The target was a lectin-like protein from Elasmobranchii, or possibly one domain of it: MDPGTKLLLFFASLCCCDLQAAEEDVAESKITERREHKRRKREQFCDVWCLPNWALYNYTCYRVLPGLRTWVDAEVYCQNMVPGGHLASLHSLETSEFLADLSLNTLNSNMVWVGASDKYKAQIFFWTDGSQWDYFLWQSNYPTVGLLNHHCVLLQCVGLDAHSMSNADCSQSFAAVCEYKPEFD

The starting design was this minibinder: MSDEDDDRLISFDEALEIVIEGVREAFPDVEDGYLRHSRLRMERLEERYPGAEFELGEVREALEEARERGNPNRAFQLLYEYLEEDLA

Computed backbone of the complex, before any changes:
Amino acid sequence: MDPGTKLLLFFASLCCCDLQAAEEDVAESKITERREHKRRKREQFCDVWCLPNWALYNYTCYRVLPGLRTWVDAEVYCQNMVPGGHLASLHSLETSEFLADLSLNTLNSNMVWVGASDKYKAQIFFWTDGSQWDYFLWQSNYPTVGLLNHHCVLLQCVGLDAHSMSNADCSQSFAAVCEYKPEFD
Amino acid sequence: MSDEDDDRLISFDEALEIVIEGVREAFPDVEDGYLRHSRLRMERLEERYPGAEFELGEVREALEEARERGNPNRAFQLLYEYLEEDLA
């Protein structure tokens, strides 16, 4: 699989709306008319856009929240921003890399809350969005065990441990990344 | 504008600057962090498509589409899609 194909899947909505439509080729009388024809053809496919100030990646919209919040306050804030909003879940290294870059580039945040916690049963982590716990990349010596309130998960955005996870005291305040799934059509 | 002006080829860097400034003017609520991230994301994309050029009309169309939909994301998405269509 070449890098261009992977990049297309991550930046555009083409992979889920790549259904063929029978189209009549209108005309190629001018460059301007051909350009407008291309635009209309793209509009015949399902387009996925995020709300203003949200960034699309792999069919999910993400936004780094301004301000510092405890883990619970961040999750509540994400839920109140948009229908289906949550702290972001992580399911691949590529998603972790995207979110780390987003956090660093939008707010210069070195660490951000993500939607993982083991506060109901130590060492049994869940994502607040209900997605499967099928990926993790812990920093060395993490997750810590036996520290009070260290039940909430941070994504490291910079440094040697960039893109890795750590558990931390849920009552501490950090920047946070929200997610939601955009609706098609 | 004339067809000749819209057919003028401009560099990726010129196209991106036109879009960033156009979005800033058209969408006063757009956040500086969002624009900074979008610029960096497009610059990394340019590294994968060195020497990419755009017709000025394509860039103007991307901005007009974003304005029509009320969504700055559309401008950056169209630049990306033009790259994919021309280089695929």

All structures and outcomes here were computed by a prediction model, not measured, and real binding may differ.

## Mutant 1: Y34F

Tyr34, in the binder's second helix, rested against the target's loop residue Asn53. Putting Y34F into the binder raised its predicted affinity. Phe34 kept the contact, suggesting that the ring was sufficient and the hydroxyl dispensable. This mutant became the working design.

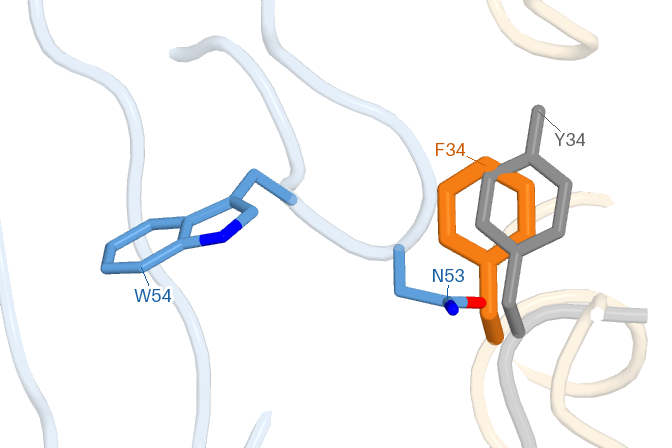
Y34F beside the target's Asn53 and Trp54, with the old side chain gray, the new one orange and target residues blue. In every panel, a dashed line is a polar contact in that particular model; the discussion ignores those that don't recur across predictions.

## Mutant 2: Y82V

Tyr82, in the binder's fourth helix, lay against the target's Arg42 and hydrogen-bonded to it. With Y82V applied, predicted binding stayed about flat. Val82 made no lasting contact, and the binder shifted, losing interactions with the target's Trp49, Arg42 and Lys38. Those contacts seemed expendable, but the mutation brought no gain and was dropped.

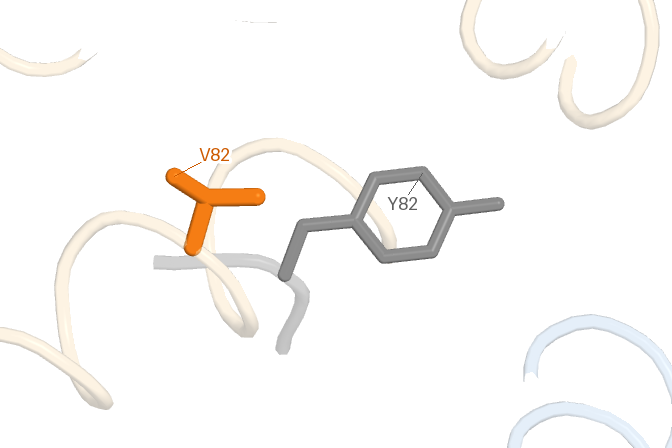
Y82V, with the old binder overlaid on the new placement and no target residue near enough to draw.

## Mutant 3: R41Q, R44L, Q77I

In the binder's second helix, Arg41 hydrogen-bonded to the target's Leu56 backbone and leaned on Phe98, while Arg44 formed a salt bridge with the target's Asp101. Gln77, in the fourth helix, grazed target residues Asp47 to Trp49. The model suggested that these mutations together greatly loosened binding, and it could not place the binder reliably. Replacing polar groups with hydrocarbon may have hurt, but no single mutation could be blamed. The set was rejected.

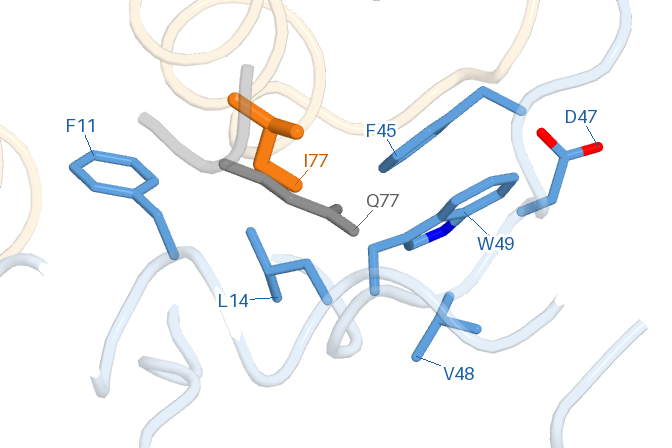
Q77I among the target's Phe11, Leu14, Phe45, Asp47, Val48 and Trp49.

## Mutant 4: R41Q

R41Q alone replaced the binder arginine that reached the target's Leu56 and Phe98. Evaluating it suggested better binding. Gln41 only brushed the target's Asp101, but the binder's His37 gained a hydrogen bond and packing with Asn105, and its Arg69 paired with Asp185; Tyr82 lost its hydrogen bond to Arg42. A shorter, neutral side chain may have let the helix settle better. R41Q joined the working design, pointing to R44L, Q77I or the combination as the previous mutant's problem.

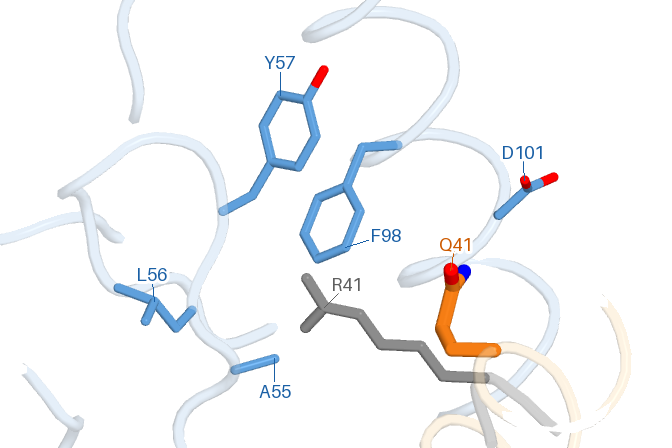
R41Q near the target's Ala55, Leu56, Tyr57, Phe98 and Asp101.

## Mutant 5: Q77G

The binder's Gln77 now hydrogen-bonded to the backbone of the target's Val48. The Q77G mutant was predicted to bind worse. Gly77 scarcely reached the target's Trp49, and the binder moved, losing Arg69's contacts with Trp49 and Asp185 and Asn71's with Pro52. In this background, removing the side chain may have unsettled the fit against the target loop. Gln77 stayed.

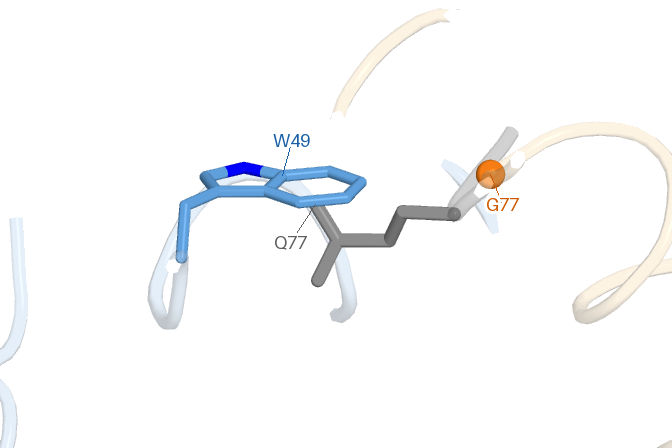
Q77G beside the target's Trp49, with the old binder overlaid on the new placement.

## Mutant 6: R74V

Arg74, early in the binder's fourth helix, formed a salt bridge with the target's Asp47 and lay against Trp49. With R74V, predicted affinity fell below that of the working design. Val74 still met Trp49 but could not pair with Asp47, and the binder's Arg69 lost its bridge to Asp185. Nothing evidently made up for those losses here, and the mutation was set aside.

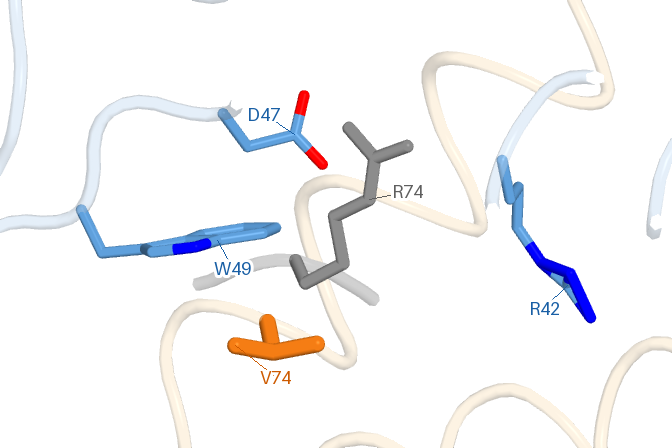
R74V with the target's Arg42, Asp47 and Trp49.

## Mutant 7: L87A

Leu87, near the end of the binder's fourth helix, had no persistent target contact. Putting in L87A lowered predicted affinity. Ala87 was equally uninvolved, although the binder's Arg48 gained contact with the target's Leu7 and its Arg69 with Asp47. The contacts did not explain the decline; leucine may have supported the binder's own fold. It was retained.

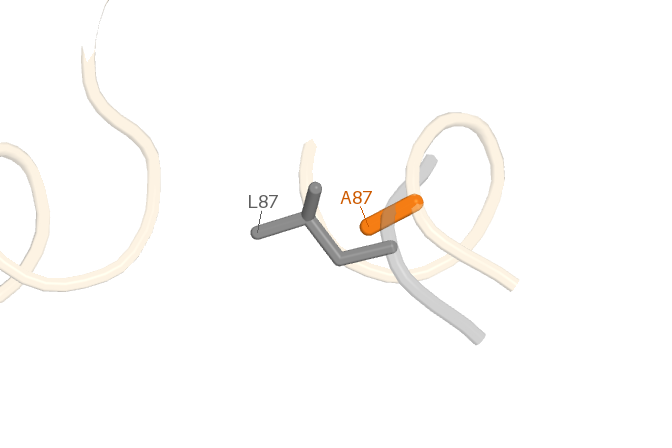
L87A, with no target residue near enough to draw.

## Mutant 8: H37F, R69K, R74V

The binder's His37 sat against the target's helical residues Phe98, Leu102 and Asn105, hydrogen-bonding to the last. Arg69, in the third helix, and Arg74 both touched the target's Trp49, and paired with Asp185 and Asp47 respectively. With all three mutations applied, predicted binding stayed about level.

Phe37 spread across the target's Phe10, Ala55, Phe98, Asp101, Leu102 and Thr106. Lys69 took over the bridge to Asp47, both it and Val74 touched Trp49, and the binder's Tyr82 regained its hydrogen bond to Arg42. These gains may have offset the cost of R74V, but their shares were unknown. The working design stood.

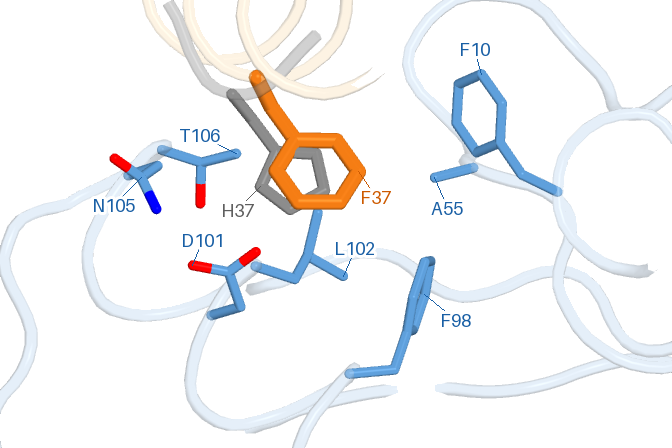
H37F amid the target's Phe10, Ala55, Phe98, Asp101, Leu102, Asn105 and Thr106.

## Mutant 9: S38A

Ser38, in the binder's second helix, made no consistent target contact. The modeled complex suggested that S38A loosened binding greatly. Ala38 just reached the target's Phe11, the binder's Glu65 gained a bridge to Arg39, and its Arg69 switched from Asp185 to Asp47. None of this accounted for so large a loss. Serine was kept.

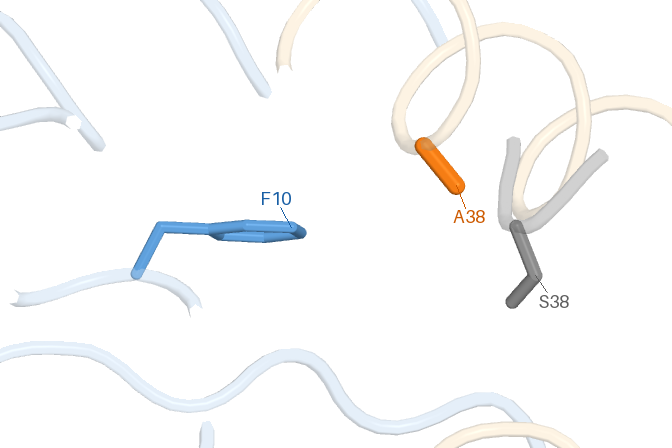
S38A near the target's Phe10.

## Mutant 10: D6Q, F34R, H37W

The binder's loop residue Asp6 made a backbone hydrogen bond with the target's Arg35. Phe34 touched the target's Asn53, and His37 met Phe98, Leu102 and Asn105. Evaluating the three mutations suggested essentially unchanged binding.

The binder docked differently, with Gln6 disengaged. Arg34 of the binder kept the Asn53 contact, paired with the target's Asp47 and hydrogen-bonded to the Trp54 backbone. Trp37 covered the histidine's patch plus Asp101 and Thr106, suggesting room for a larger ring, at least in this arrangement. Nothing was carried forward.

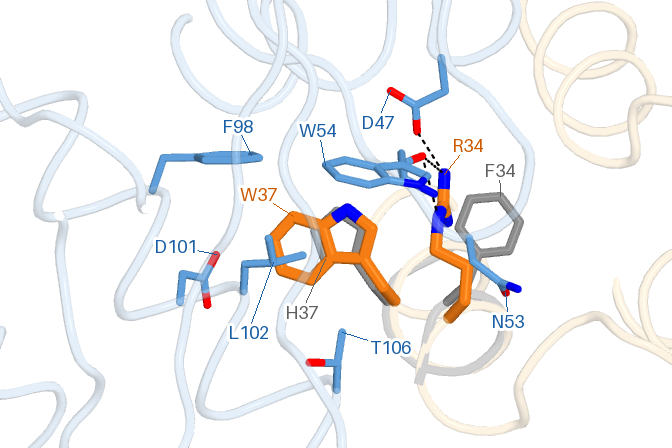
H37W and F34R near the target's Asp47, Asn53, Trp54, Phe98 and Leu102, with the old binder overlaid on the new placement.

## Mutant 11: N71L

Asn71, in the loop before the binder's fourth helix, hydrogen-bonded to the target's Cys50 backbone and nestled against Trp49 and Pro52. The N71L mutant was predicted to bind far worse, and no dependable complex emerged. Leucine is similar in size but has no side-chain hydrogen bonding, so the amide probably mattered. Asn71 stayed.

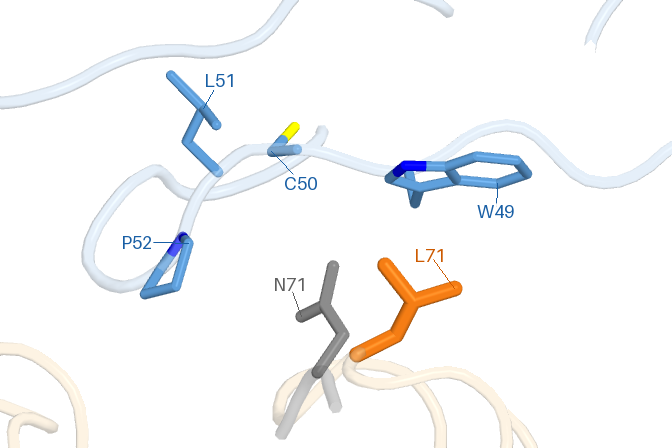
N71L beside the target's Trp49, Cys50, Leu51 and Pro52.

## Mutant 12: N73L

Asn73, in the binder's fourth helix, hydrogen-bonded to the target backbone at Cys50, Leu51 and Trp54. Under N73L, predicted affinity dropped sharply. Leu73 instead pressed against the target's Phe11 and Cys50. The binder's Asn71 lost Pro52 and its Arg74 lost Trp49, while Glu65 came near the like-charged Asp47. New contacts with the target's Gly4 and Leu7 apparently could not compensate for leaving the loop backbone without its polar partner. The mutation was rejected.

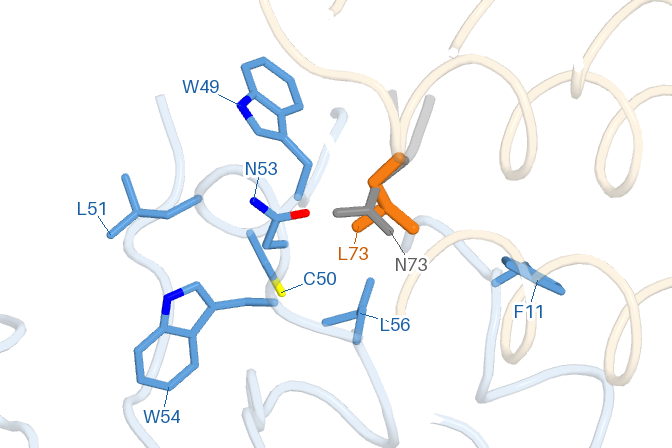
N73L among the target's Phe11, Trp49, Cys50, Leu51, Asn53, Trp54 and Leu56.

## Mutant 13: E53Y, R74Y, E85Y

Glu53, in the binder's second strand, skimmed the target's Arg34, and Glu85, in the fourth helix, skimmed Lys38 and Lys41. Arg74 engaged the target's Asp47 and Trp49. Putting tyrosine at all three positions greatly reduced predicted affinity, leaving the binder's placement uncertain. Added bulk or the loss of acids facing a basic helix may have contributed, but the effects could not be separated. None was kept.

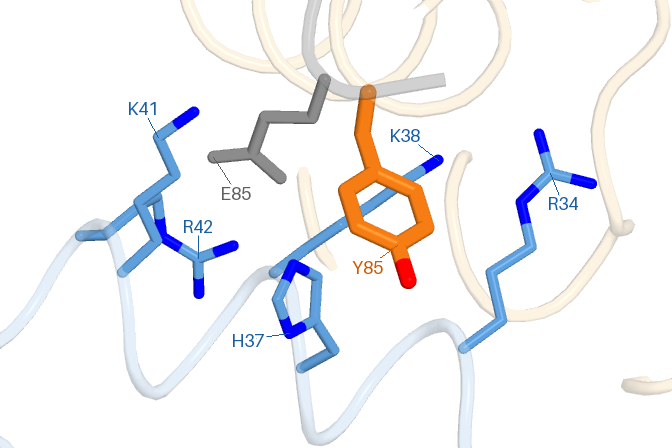
E85Y near the target's Arg34, His37, Lys38, Lys41 and Arg42, with the mutant overlaid on the earlier design's placement.

## Mutant 14: R74V, Q77G, E84L

All three sites lay in the binder's fourth helix. Arg74 met the target's Asp47 and Trp49, Gln77 bonded to the Val48 backbone, and Glu84 had no regular partner. With these mutations applied, predicted binding went up.

Val74 lay against the target's Trp49, Gly77 grazed it, and Leu84 lightly touched Leu7; the binder's Arg69 lost Asp185. R74V and Q77G had each hurt alone, so context evidently mattered. The smaller side chains may have fitted better together, or Leu84 may have compensated, but E84L was never tested alone. All three entered the working design.

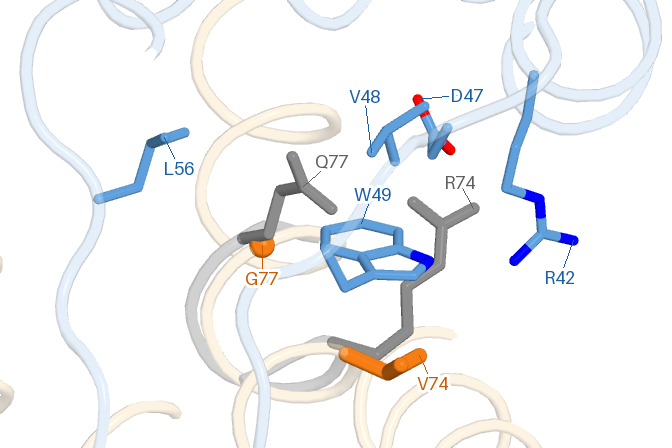
Q77G and R74V with the target's Arg42, Asp47, Val48, Trp49 and Leu56.

## Mutant 15: L9H

Leu9, in the binder's first strand, made glancing contact with the target's Arg34. The modeled complex suggested that L9H left binding about the same. His9 held no target contact. The binder's Arg69 paired with Asp47 and its Glu81 moved away from that acid, while Glu58 lost its packing with Arg35. The position seemed peripheral, and Leu9 remained.

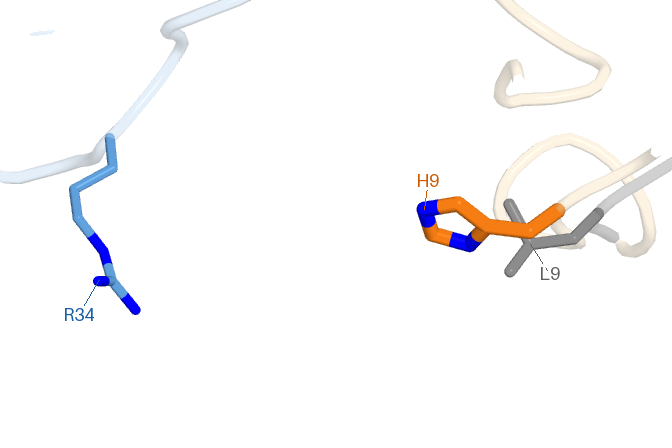
L9H near the target's Arg34.

## Mutant 16: E31D, F34Y, V74R

The binder's loop residue Glu31 formed a salt bridge with the target's Arg63 and met Asn53 through packing and a backbone hydrogen bond. Phe34 rested on the target's Asn53 and Trp54, and Val74 on Trp49. Evaluating these mutations suggested far poorer binding, with no trustworthy placement. Aspartate may have been too short to reach Arg63, but the two reversions to starting residues could also have been responsible. The set was discarded.

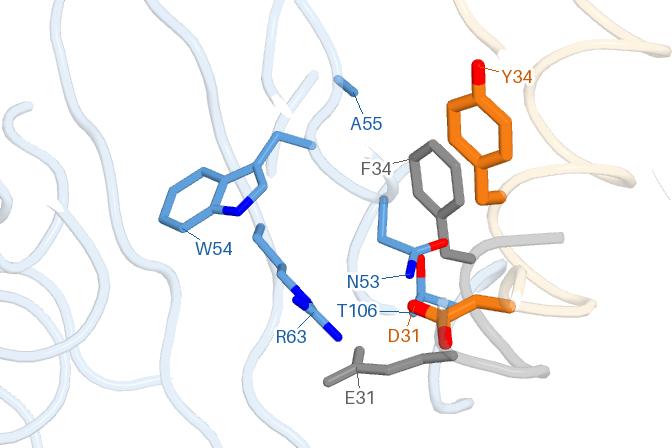
E31D and F34Y near the target's Asn53, Trp54, Ala55, Arg63 and Thr106.

## Mutant 17: Y80R

Tyr80, in the binder's fourth helix, had no stable target contact in the working design. The Y80R mutant was predicted to bind worse. Arg80 found no partner either, and the binder shifted, losing Phe34's contact with the target's Trp54 and those of Glu55 and Glu58 with Arg35. The effect was presumably indirect, and Tyr80 stayed.

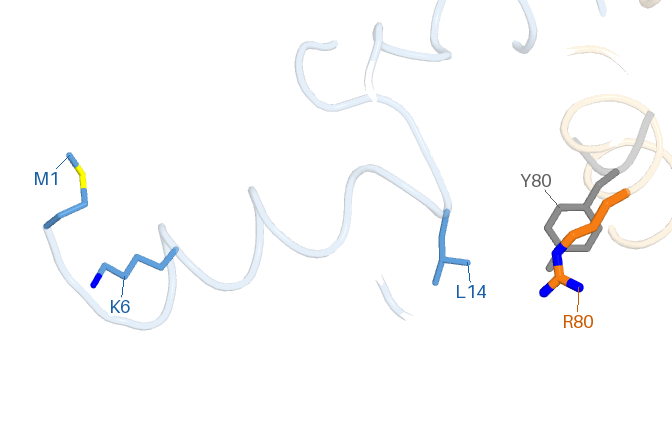
Y80R near the target's Met1, Lys6 and Leu14, with the old and new side chains shown.

## The resulting design and the target's preferences

The best design was mutant 14, carrying Y34F, R41Q, R74V, Q77G and E84L. It had a confidently modeled interface and was predicted to bind far better than the start: MSDEDDDRLISFDEALEIVIEGVREAFPDVEDGFLRHSRLQMERLEERYPGAEFELGEVREALEEARERGNPNVAFGLLYEYLLEDLA

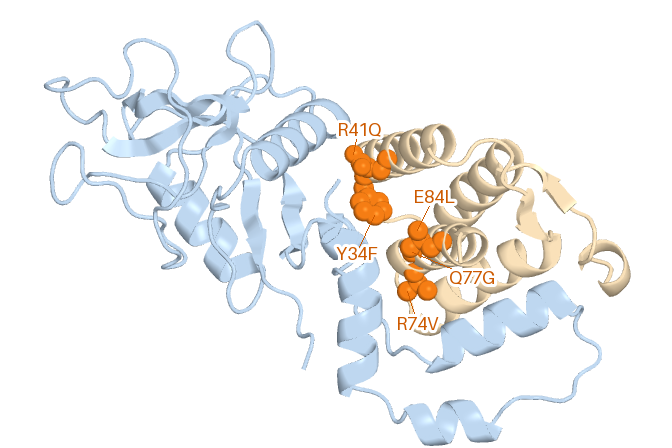
The final complex, with the target pale blue, the binder pale orange and the side chains that differ from the start as orange spheres.

The predictions favored polar partners for the backbone of the target's Cys50 to Trp54 loop, supplied by the binder's Asn71 and Asn73. Around these, the binder's Pro72 met Pro52, Phe34 covered Asn53 and Trp54, and Glu31 reached Arg63. Val74 served against the target's Trp49, but was an improvement only in the company of Gly77 and Leu84.

Against the target helix bearing Phe98, Leu102 and Asn105, the modeled designs used a ring at binder position 37, with larger rings tolerated in combination but no better. Neutral glutamine was preferred to arginine at 41, and Arg44 paired with the target's Asp101. The target's basic Arg34, Arg35, Lys38 and Arg42 were met by the binder's acidic Asp7, Glu55, Glu58, Glu61 and Asp86, though these were not tested individually.

Above all, the predictions argued against leucine at binder positions 71 and 73, and against installing R74V or Q77G alone. They also favored keeping the binder's Ser38, Tyr80 and Leu87, whose replacements lowered predicted binding even though these residues had no steady hold on the target.